Engineer: The target is a bacterial PaaI family thioesterase.
Target sequence: MAEEKNDMEENSTEIKINVEACPTINTEICGNITETDENKANLQLKITSELISDSEGLAHNGFIYSAGAYVAQVAINKKNTCVIGSRTSFFAPAKIGDIISFEATAKFDNSKKREVLVKAYIREVCVFEGIFYVLVTDEHILKMQKSELAKYQSKKQE
Starting binder: MTKEELDAFYEKLDEASFSSLEEEAAFEEENRDRLIDLAKYLLNDPDSDVQILLTSKGDLYLIADRPEYPFVVIFIPKENLPRLQ

Here is the predicted structure of the unmutated complex.
């Protein structure tokens, strides 16, 4: 009887974590940032009924990926960031009711492209790992134009 | 630069680690010609998947993806874009 409703969300709202990346993200789907530091971020994702893929309660790995990408961008914590690629592995399934803890560590290799290692755990079991390649730009990516490669390519390449 | 020198420079860029923004800026200034040469090479390299983004100010981001050295990014200021031809 009586699991206390210990609402972790109230504790999260009392912590003044400055999250600049992805400012309108849906945290109920992508998880809640629990810590930020220089080149680091932590996130928790609770697997709710909205994140499962079948009647057995299997979490869809796409939502785990989304949380990984989100925490990776927060490890850099700049508004003008975009995940441009990743290498990911899912080591164990997650199910409804699980709380997944994500830890992101960004390498500082240059100012324009960052690599962020993300590991995710249910308790002590690693369920997900990813390397996220994050483009950092000086303006919003939707204001930038994709240019035709042919404009800059040598015609003598034949 | 030779193909071998350009491939070595690409690899060096992929592995580069700077301790500060000032160190990175100094590297980019010292290597401006090599970065432009590499950008020209990558634009015509069939082994590289290349994308180009232009900022509203006309500056260029070149994003190259190779199997062993993914997502090398080269920034080319607007004033240097004619040199890509």
């Amino acid at each position: 009887m009586a699991e206390e409703k210990n609402d972790m969300e109230e504790n999260s709202t009392e912590i003044k974590i400055n999250v600049e990346a992805c400012p309108t993200i849906n945290t109920e789907i992508c998880g809640n940032i629990t810590e930020t530091d220089e080149n680091k971020a932590n996130l928790q994702l609770k697997i709710t009924s909205e994140l499962i893929s079948d009647s057995e309660g299997l979490a869809h790995n796409g939502f785990i990926y989304s949380a990984g990408a989100y925490v990776a961008q927060v490890a850099i914590n700049k508004k003008n960031t975009c995940v441009i690629g990743s290498r990911t592995s899912f080591f164990a399934p997650a199910k409804i009711g699980d709380i997944i803890s994500f830890e992101a560590t960004a390498k500082f290799d240059n100012s324009k492209k960052r690599e962020v290692l993300v590991k995710a755990y249910i308790r002590e079991v690693c369920v997900f790992e990813g390397i996220f390649y994050v483009l950092v730009t000086d303006e919003h990516i939707l204001k930038m134009q994709k240019s035709e490669l042919a404009k800059y390519q040598s015609k003598k390449q034949e | 630069m030779t193909k071998e020198e350009l491939d070595a420079f690409y690899e060096k860029l992929d592995e580069a680690s700077f301790s500060s923004l000032e160190e990175e800026a100094a590297f980019e200034e010292e290597n401006r010609d090599r970065l432009i040469d590499l950008a020209k090479y990558l634009l015509n390299d069939p082994d590289s998947d290349v994308q180009i983004l232009l900022t509203s100010k006309g500056d260029l981001y070149l994003i190259a993806d190779r199997p062993e050295y993914p997502f090398v990014v080269i920034f080319i200021p607007k004033e240097n874009l004619p040199r890509l031809q």

Analyst: All structures and outcomes here are computed predictions, not measurements.

Engineer: Should the binder with L21D and F71A bind worse than the start?

Analyst: Yes, it is predicted worse. Helical Leu21 only grazes the target, as does aspartate. Loop residue Phe71 covers target Ile84, Gly85, Lys113 and Tyr133, whereas alanine offers just a backbone hydrogen bond to Lys113. Lost packing probably contributes.

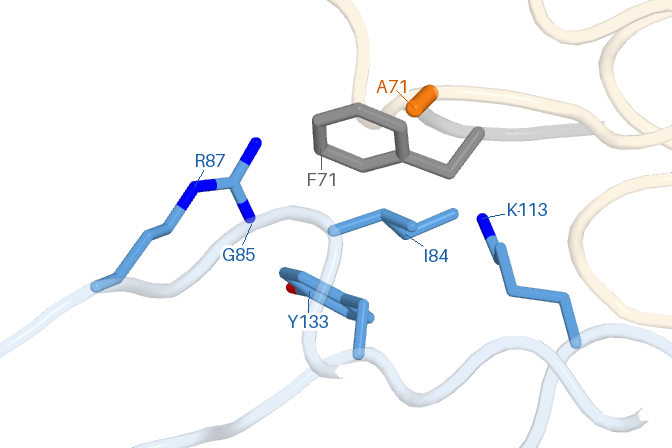
F71A beside target Ile84, Gly85, Lys113 and Tyr133, with the old side chain gray, the new orange and the target blue. Dashes in these pictures mark polar contacts in a single prediction; a bond that most other predictions lack is treated as absent in the text.

Engineer: Do A16Q and E28K do anything to binding?

Analyst: They sharply weaken predicted binding, leaving no reliable placement. Loop residue Ala16 only brushes target Asp109, but helical Glu28 forms a salt bridge with target Lys112. Reversing that charge could turn attraction into repulsion.

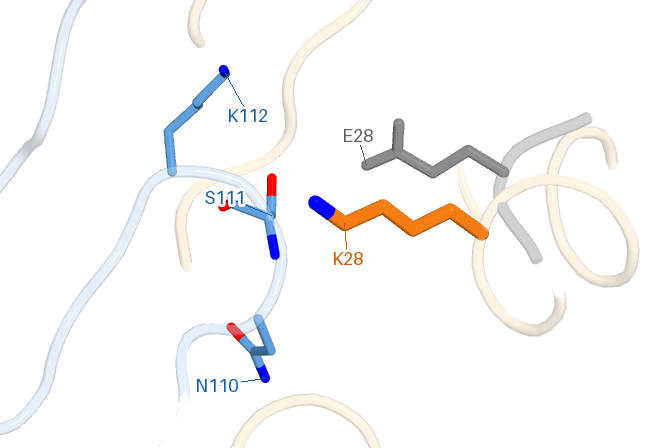
E28K near target Asn110, Ser111 and Lys112.

Engineer: Do L54I and F71M favour binding or disfavour it?

Analyst: Neither, the prediction suggests, so the start remains the current lead. In the first strand, Ile54 keeps leucine's backbone bond to target Gln145 but loses packing against Ser147. Met71 still covers target Ile84, Gly85 and Tyr133, apparently standing in for the ring.

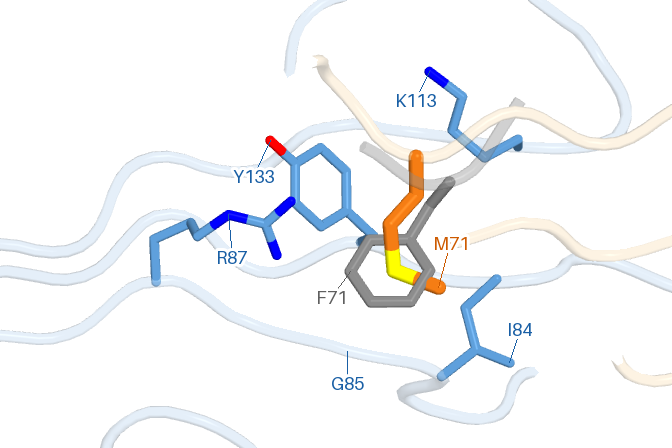
F71M with target Ile84, Gly85 and Tyr133.

Engineer: Is the E24K, L84M variant predicted to be the better binder?

Analyst: No, far worse, with no trustworthy pose. Helical Glu24 hydrogen-bonds to target Ser111 and pairs with Lys112, which a lysine would likely repel. Leu84, in the last helix, lies against target Tyr152; methionine's effect cannot be separated out.

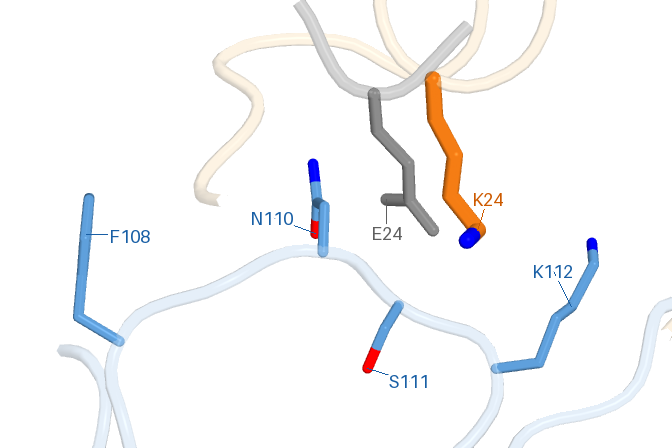
E24K near target Ser111 and Lys112.

Engineer: Up, down or flat for F18M with T55Y?

Analyst: Far down in predicted binding, with the placement unresolved. Loop residue Phe18 rests on target Asn110, and strand residue Thr55 on target Glu139. Losing the former's ring or crowding the latter's site might be responsible.

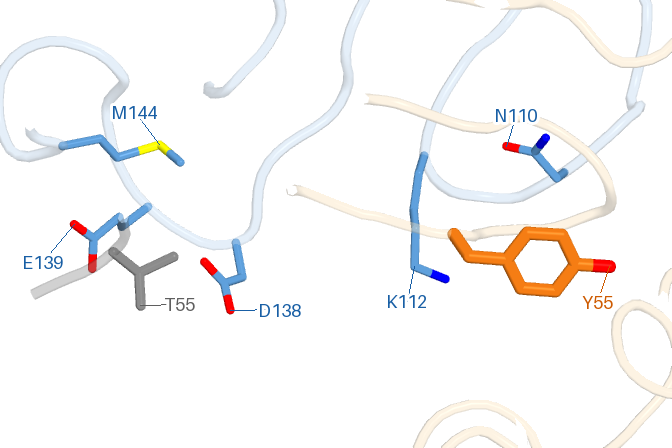
T55Y laid onto the earlier pose, near target Asp138, Glu139 and Met144.

Engineer: Should F71V with Q85N bind worse than the current lead?

Analyst: Yes, it is predicted worse. Val71 reaches target Ile84 and Tyr133 but not Gly85. At the binder's tail, the shorter Asn85 loses glutamine's hydrogen bond to the target's Lys151 backbone. Both may lack reach.

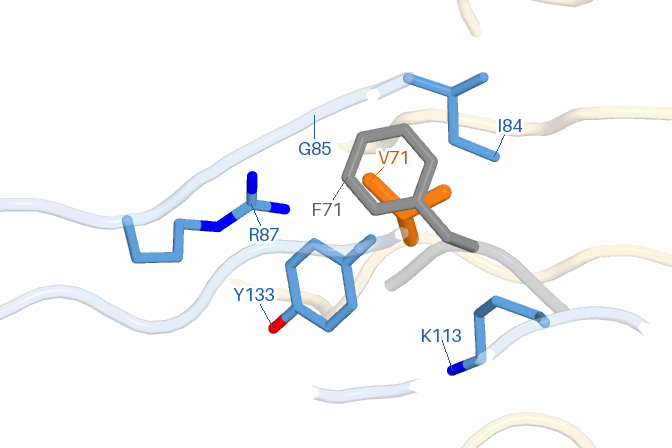
F71V with target Ile84, Gly85 and Tyr133.

Engineer: Do F18W and S20Y change binding at all?

Analyst: They greatly weaken it in the prediction, and no dependable pose emerges. Phe18 sits against target Asn110, while Ser20 skims target Phe108. The larger rings may not fit this binder loop.

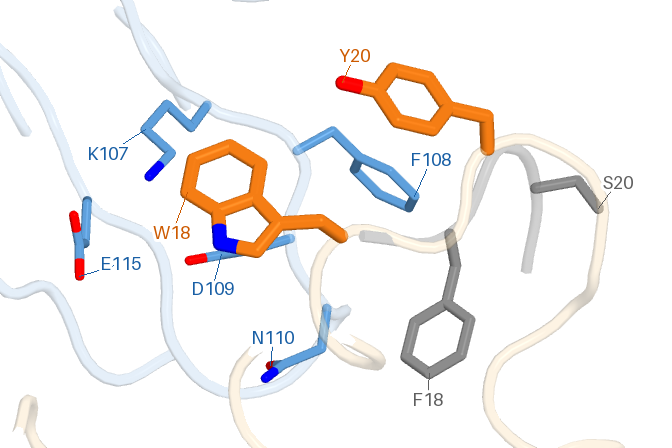
F18W and S20Y laid onto the earlier pose, near target Phe108, Asp109 and Asn110.

Engineer: Do I52W and T55S favour binding or disfavour it?

Analyst: Neither, by the prediction. In the first strand, Trp52 gives up isoleucine's backbone bond to target Ser147 and its contact with Tyr152, but adds Lys146. Ser55 loosens contact with target Glu139. A new salt bridge from binder Asp65 to target Arg87 may help compensate.

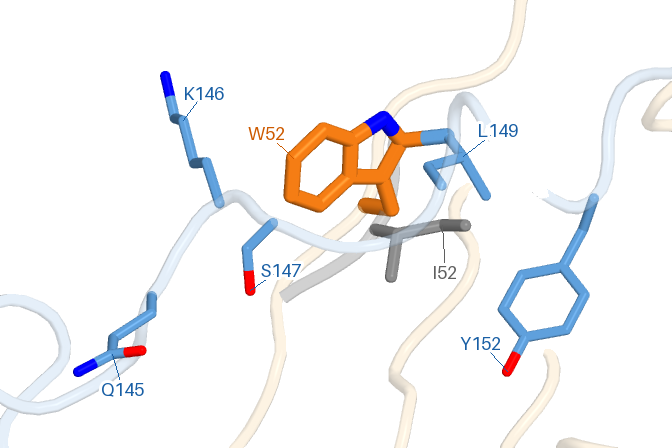
I52W with target Lys146, Ser147, Leu149 and Tyr152.

Engineer: Is the D14A, L43M variant the better binder?

Analyst: Yes, predicted better, and it becomes the current lead. In the first helix, Ala14 trades a salt bridge with target Lys113 for a backbone hydrogen bond, and removes a negative charge near target Glu115. In the second, Met43 keeps leucine's contacts with target Tyr152 and Gln153 and adds Leu149. Less repulsion and broader packing could both help.

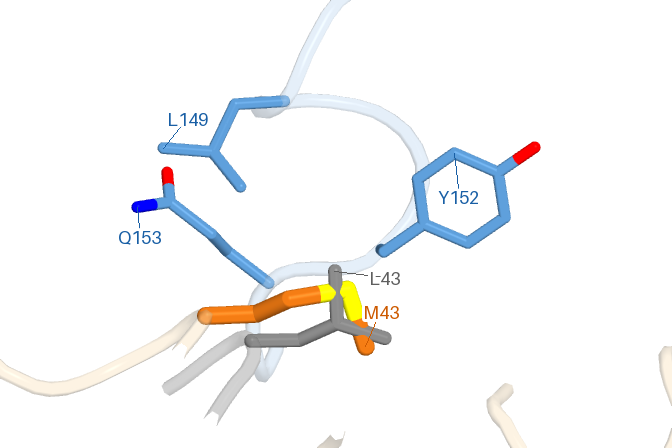
L43M with target Leu149, Tyr152 and Gln153.

Engineer: Up, down or flat for F75L with L84E?

Analyst: Down, as predicted binding goes. In the third strand, Leu75 rests on target Lys112 just as phenylalanine does. Glu84 loses leucine's packing against target Tyr152, which suggests a charge is unwelcome there.

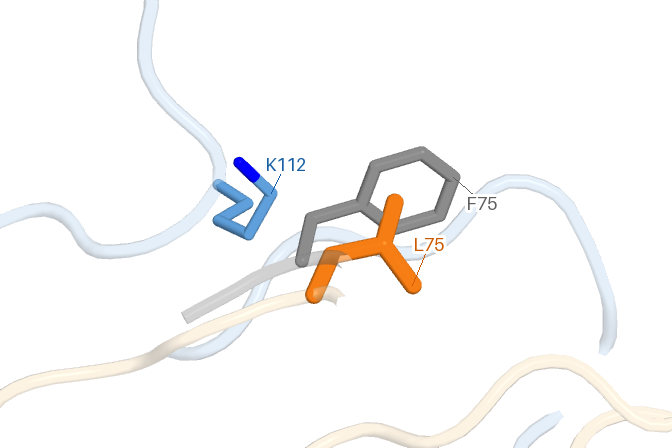
F75L beside target Lys112.

Engineer: Should S19Q with L54S bind worse than the current lead?

Analyst: No, it is expected to be comparable, and the lead stays. Loop residue Gln19 keeps its backbone bond to target Asn110 and adds packing on Phe108. Ser54 still bonds to target Gln145, and hydrogen-bonds to Ser147 instead of packing there. The backbone seems to matter most at 54.

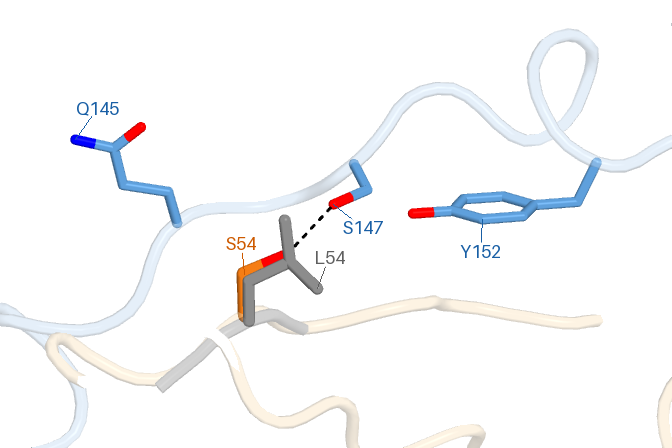
L54S with target Gln145 and Ser147.

Engineer: Do A16G and L84Q affect binding?

Analyst: Yes, they are predicted to weaken it. Gly16, like alanine, hardly meets target Asp109, though neighbouring backbone bonds rearrange. Gln84 leaves target Tyr152 and finds no lasting partner, again hinting that this position needs a nonpolar side chain.

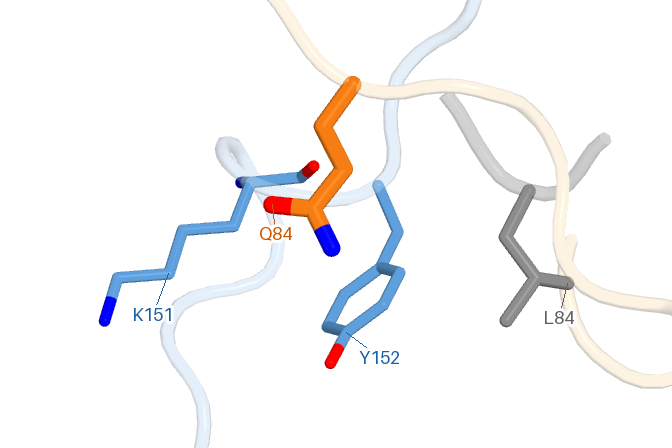
L84Q near target Lys151 and Tyr152, with the old binder laid onto the new pose.

Engineer: Do E24W and I63W favour binding or disfavour it?

Analyst: They strongly disfavour it in the prediction. Trp24 still touches target Ser111 but loses glutamate's salt bridge and hydrogen bond to Lys112, the likelier cause. In the second strand, Trp63 keeps target Ile84 and adds Leu135.

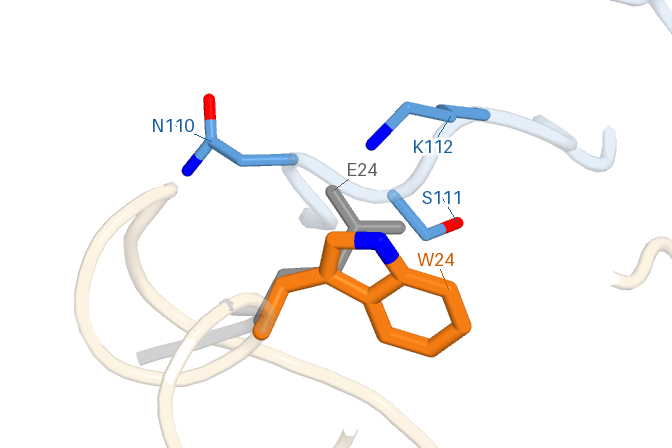
E24W near target Ser111 and Lys112.

Engineer: Is the Y61I, F71M variant the better binder?

Analyst: Yes, predicted better, so both swaps join the current lead. In the second strand, Ile61 keeps target Met144 but drops tyrosine's contacts with Lys112 and Leu135. Met71 holds target Ile84, Gly85 and Tyr133 while releasing Arg87. These contacts don't explain the gain, and neither swap appears alone.

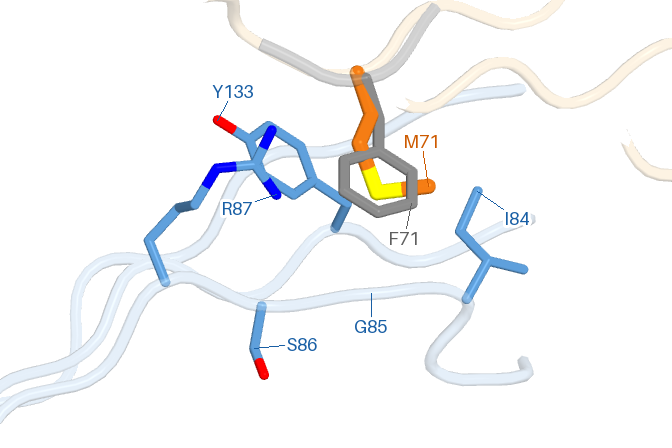
F71M with target Ile84, Gly85, Arg87 and Tyr133.

Engineer: Up, down or flat for L54W with I63L?

Analyst: Predicted binding goes down. Trp54 spreads across target Gln145, Ser147 and Tyr152, and Leu63 adds target Leu135. However, binder Leu60 loses Tyr152, so the bulky ring may be displacing an existing contact.

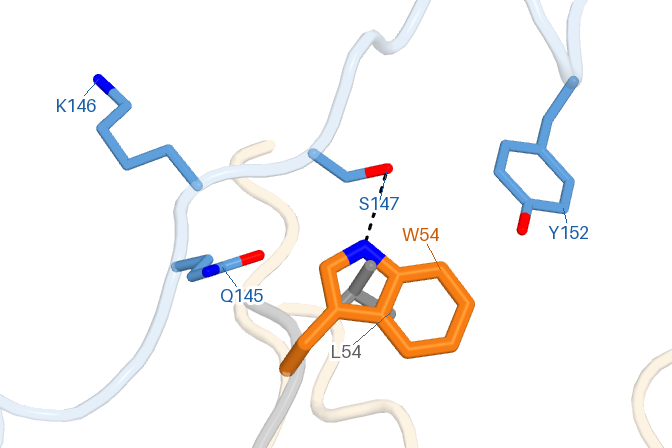
L54W with target Gln145, Ser147 and Tyr152.

Engineer: Should F18M with M43N bind worse than the current lead?

Analyst: Yes, far worse by prediction. Met18 loses phenylalanine's backbone bonds to target Asp109 and Asn110, and its packing on Ser111. The short, polar Asn43 keeps target Leu149 but loses Tyr152 and Gln153. Both sites appear to loosen.

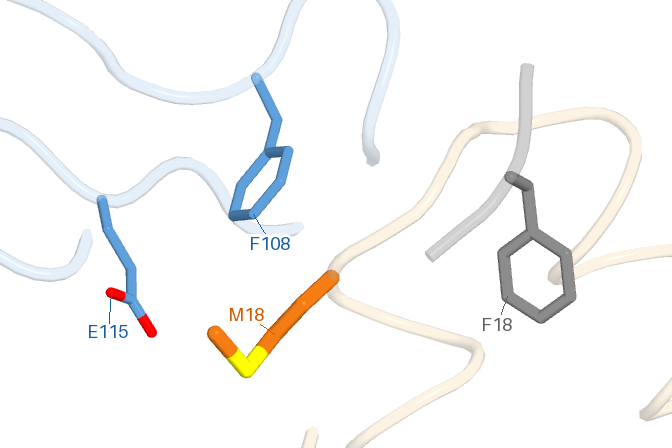
F18M near target Phe108 and Glu115, with the old binder laid onto the new pose.

Engineer: Do S56L and L60R do anything to binding?

Analyst: They weaken predicted binding greatly. Loop residue Leu56 keeps the backbone bond to target Glu139 but cannot replace serine's hydroxyl bond. Strand residue Arg60 leaves target Tyr152 to bond with Ser147, and binder Ile52 and Leu84 lose Tyr152 too. That hydrophobic cluster seems to come apart.

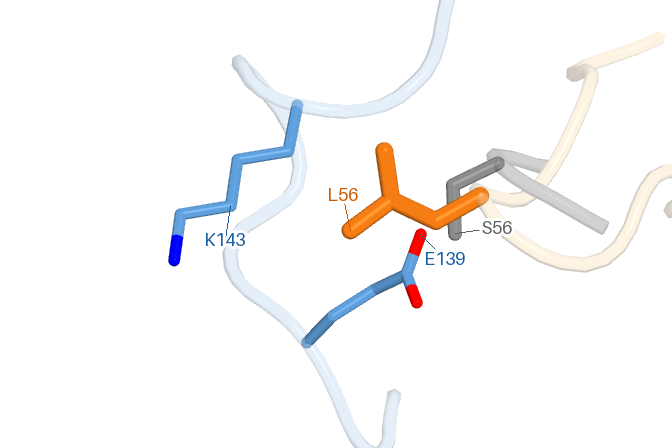
S56L near target Glu139 and Lys143.

Engineer: Do S20Q and L53Y favour binding or disfavour it?

Analyst: They are predicted to disfavour it. Position 20 stays marginal, and strand residue Tyr53 meets target Ile141, Met144 and Lys146 as leucine does. Yet binder Met43, Leu54 and Leu60 lose contacts, perhaps because the ring shifts the fit.

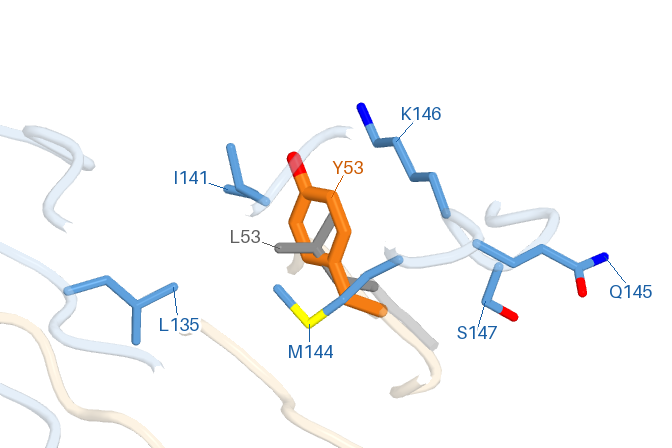
L53Y with target Ile141, Met144 and Lys146.

Engineer: Which design is best overall?

Analyst: The one carrying D14A, L43M, Y61I and F71M, predicted to bind far better than the start, with a confidently modelled interface.
Final sequence: MTKEELDAFYEKLAEASFSSLEEEAAFEEENRDRLIDLAKYLMNDPDSDVQILLTSKGDLILIADRPEYPMVVIFIPKENLPRLQ

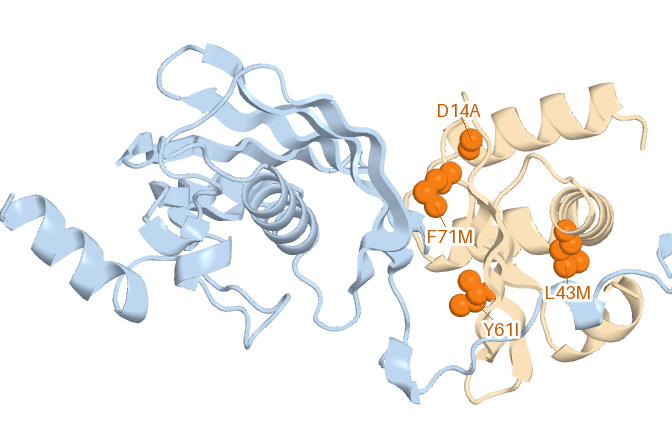
The final complex, with the target pale blue, the binder pale orange and changed side chains as orange spheres.

Engineer: What does this target want from a binder?

Analyst: Every variant pairs its swaps, so individual roles are inferred. The predictions favour acidic residues at binder positions 24 and 28 facing target Lys112, and Phe18 in the loop bonded to target Asp109 and Asn110. Binder Ile52 and Leu54 pair their backbones with target Ser147 and Gln145, and Ser56 offers its hydroxyl to target Glu139.

They also favour nonpolar packing: binder Met43, Ile52, Leu60 and Leu84 around target Tyr152, Leu53 and Ile61 against target Met144, and methionine or phenylalanine at 71 over target Ile84, Gly85 and Tyr133. Alanine at 14 keeps negative charge away from target Glu115.

They argue against positive charge facing target Lys112, polar replacements around target Tyr152, replacing binder Phe18, short side chains at 71, and large rings at 53 or 54.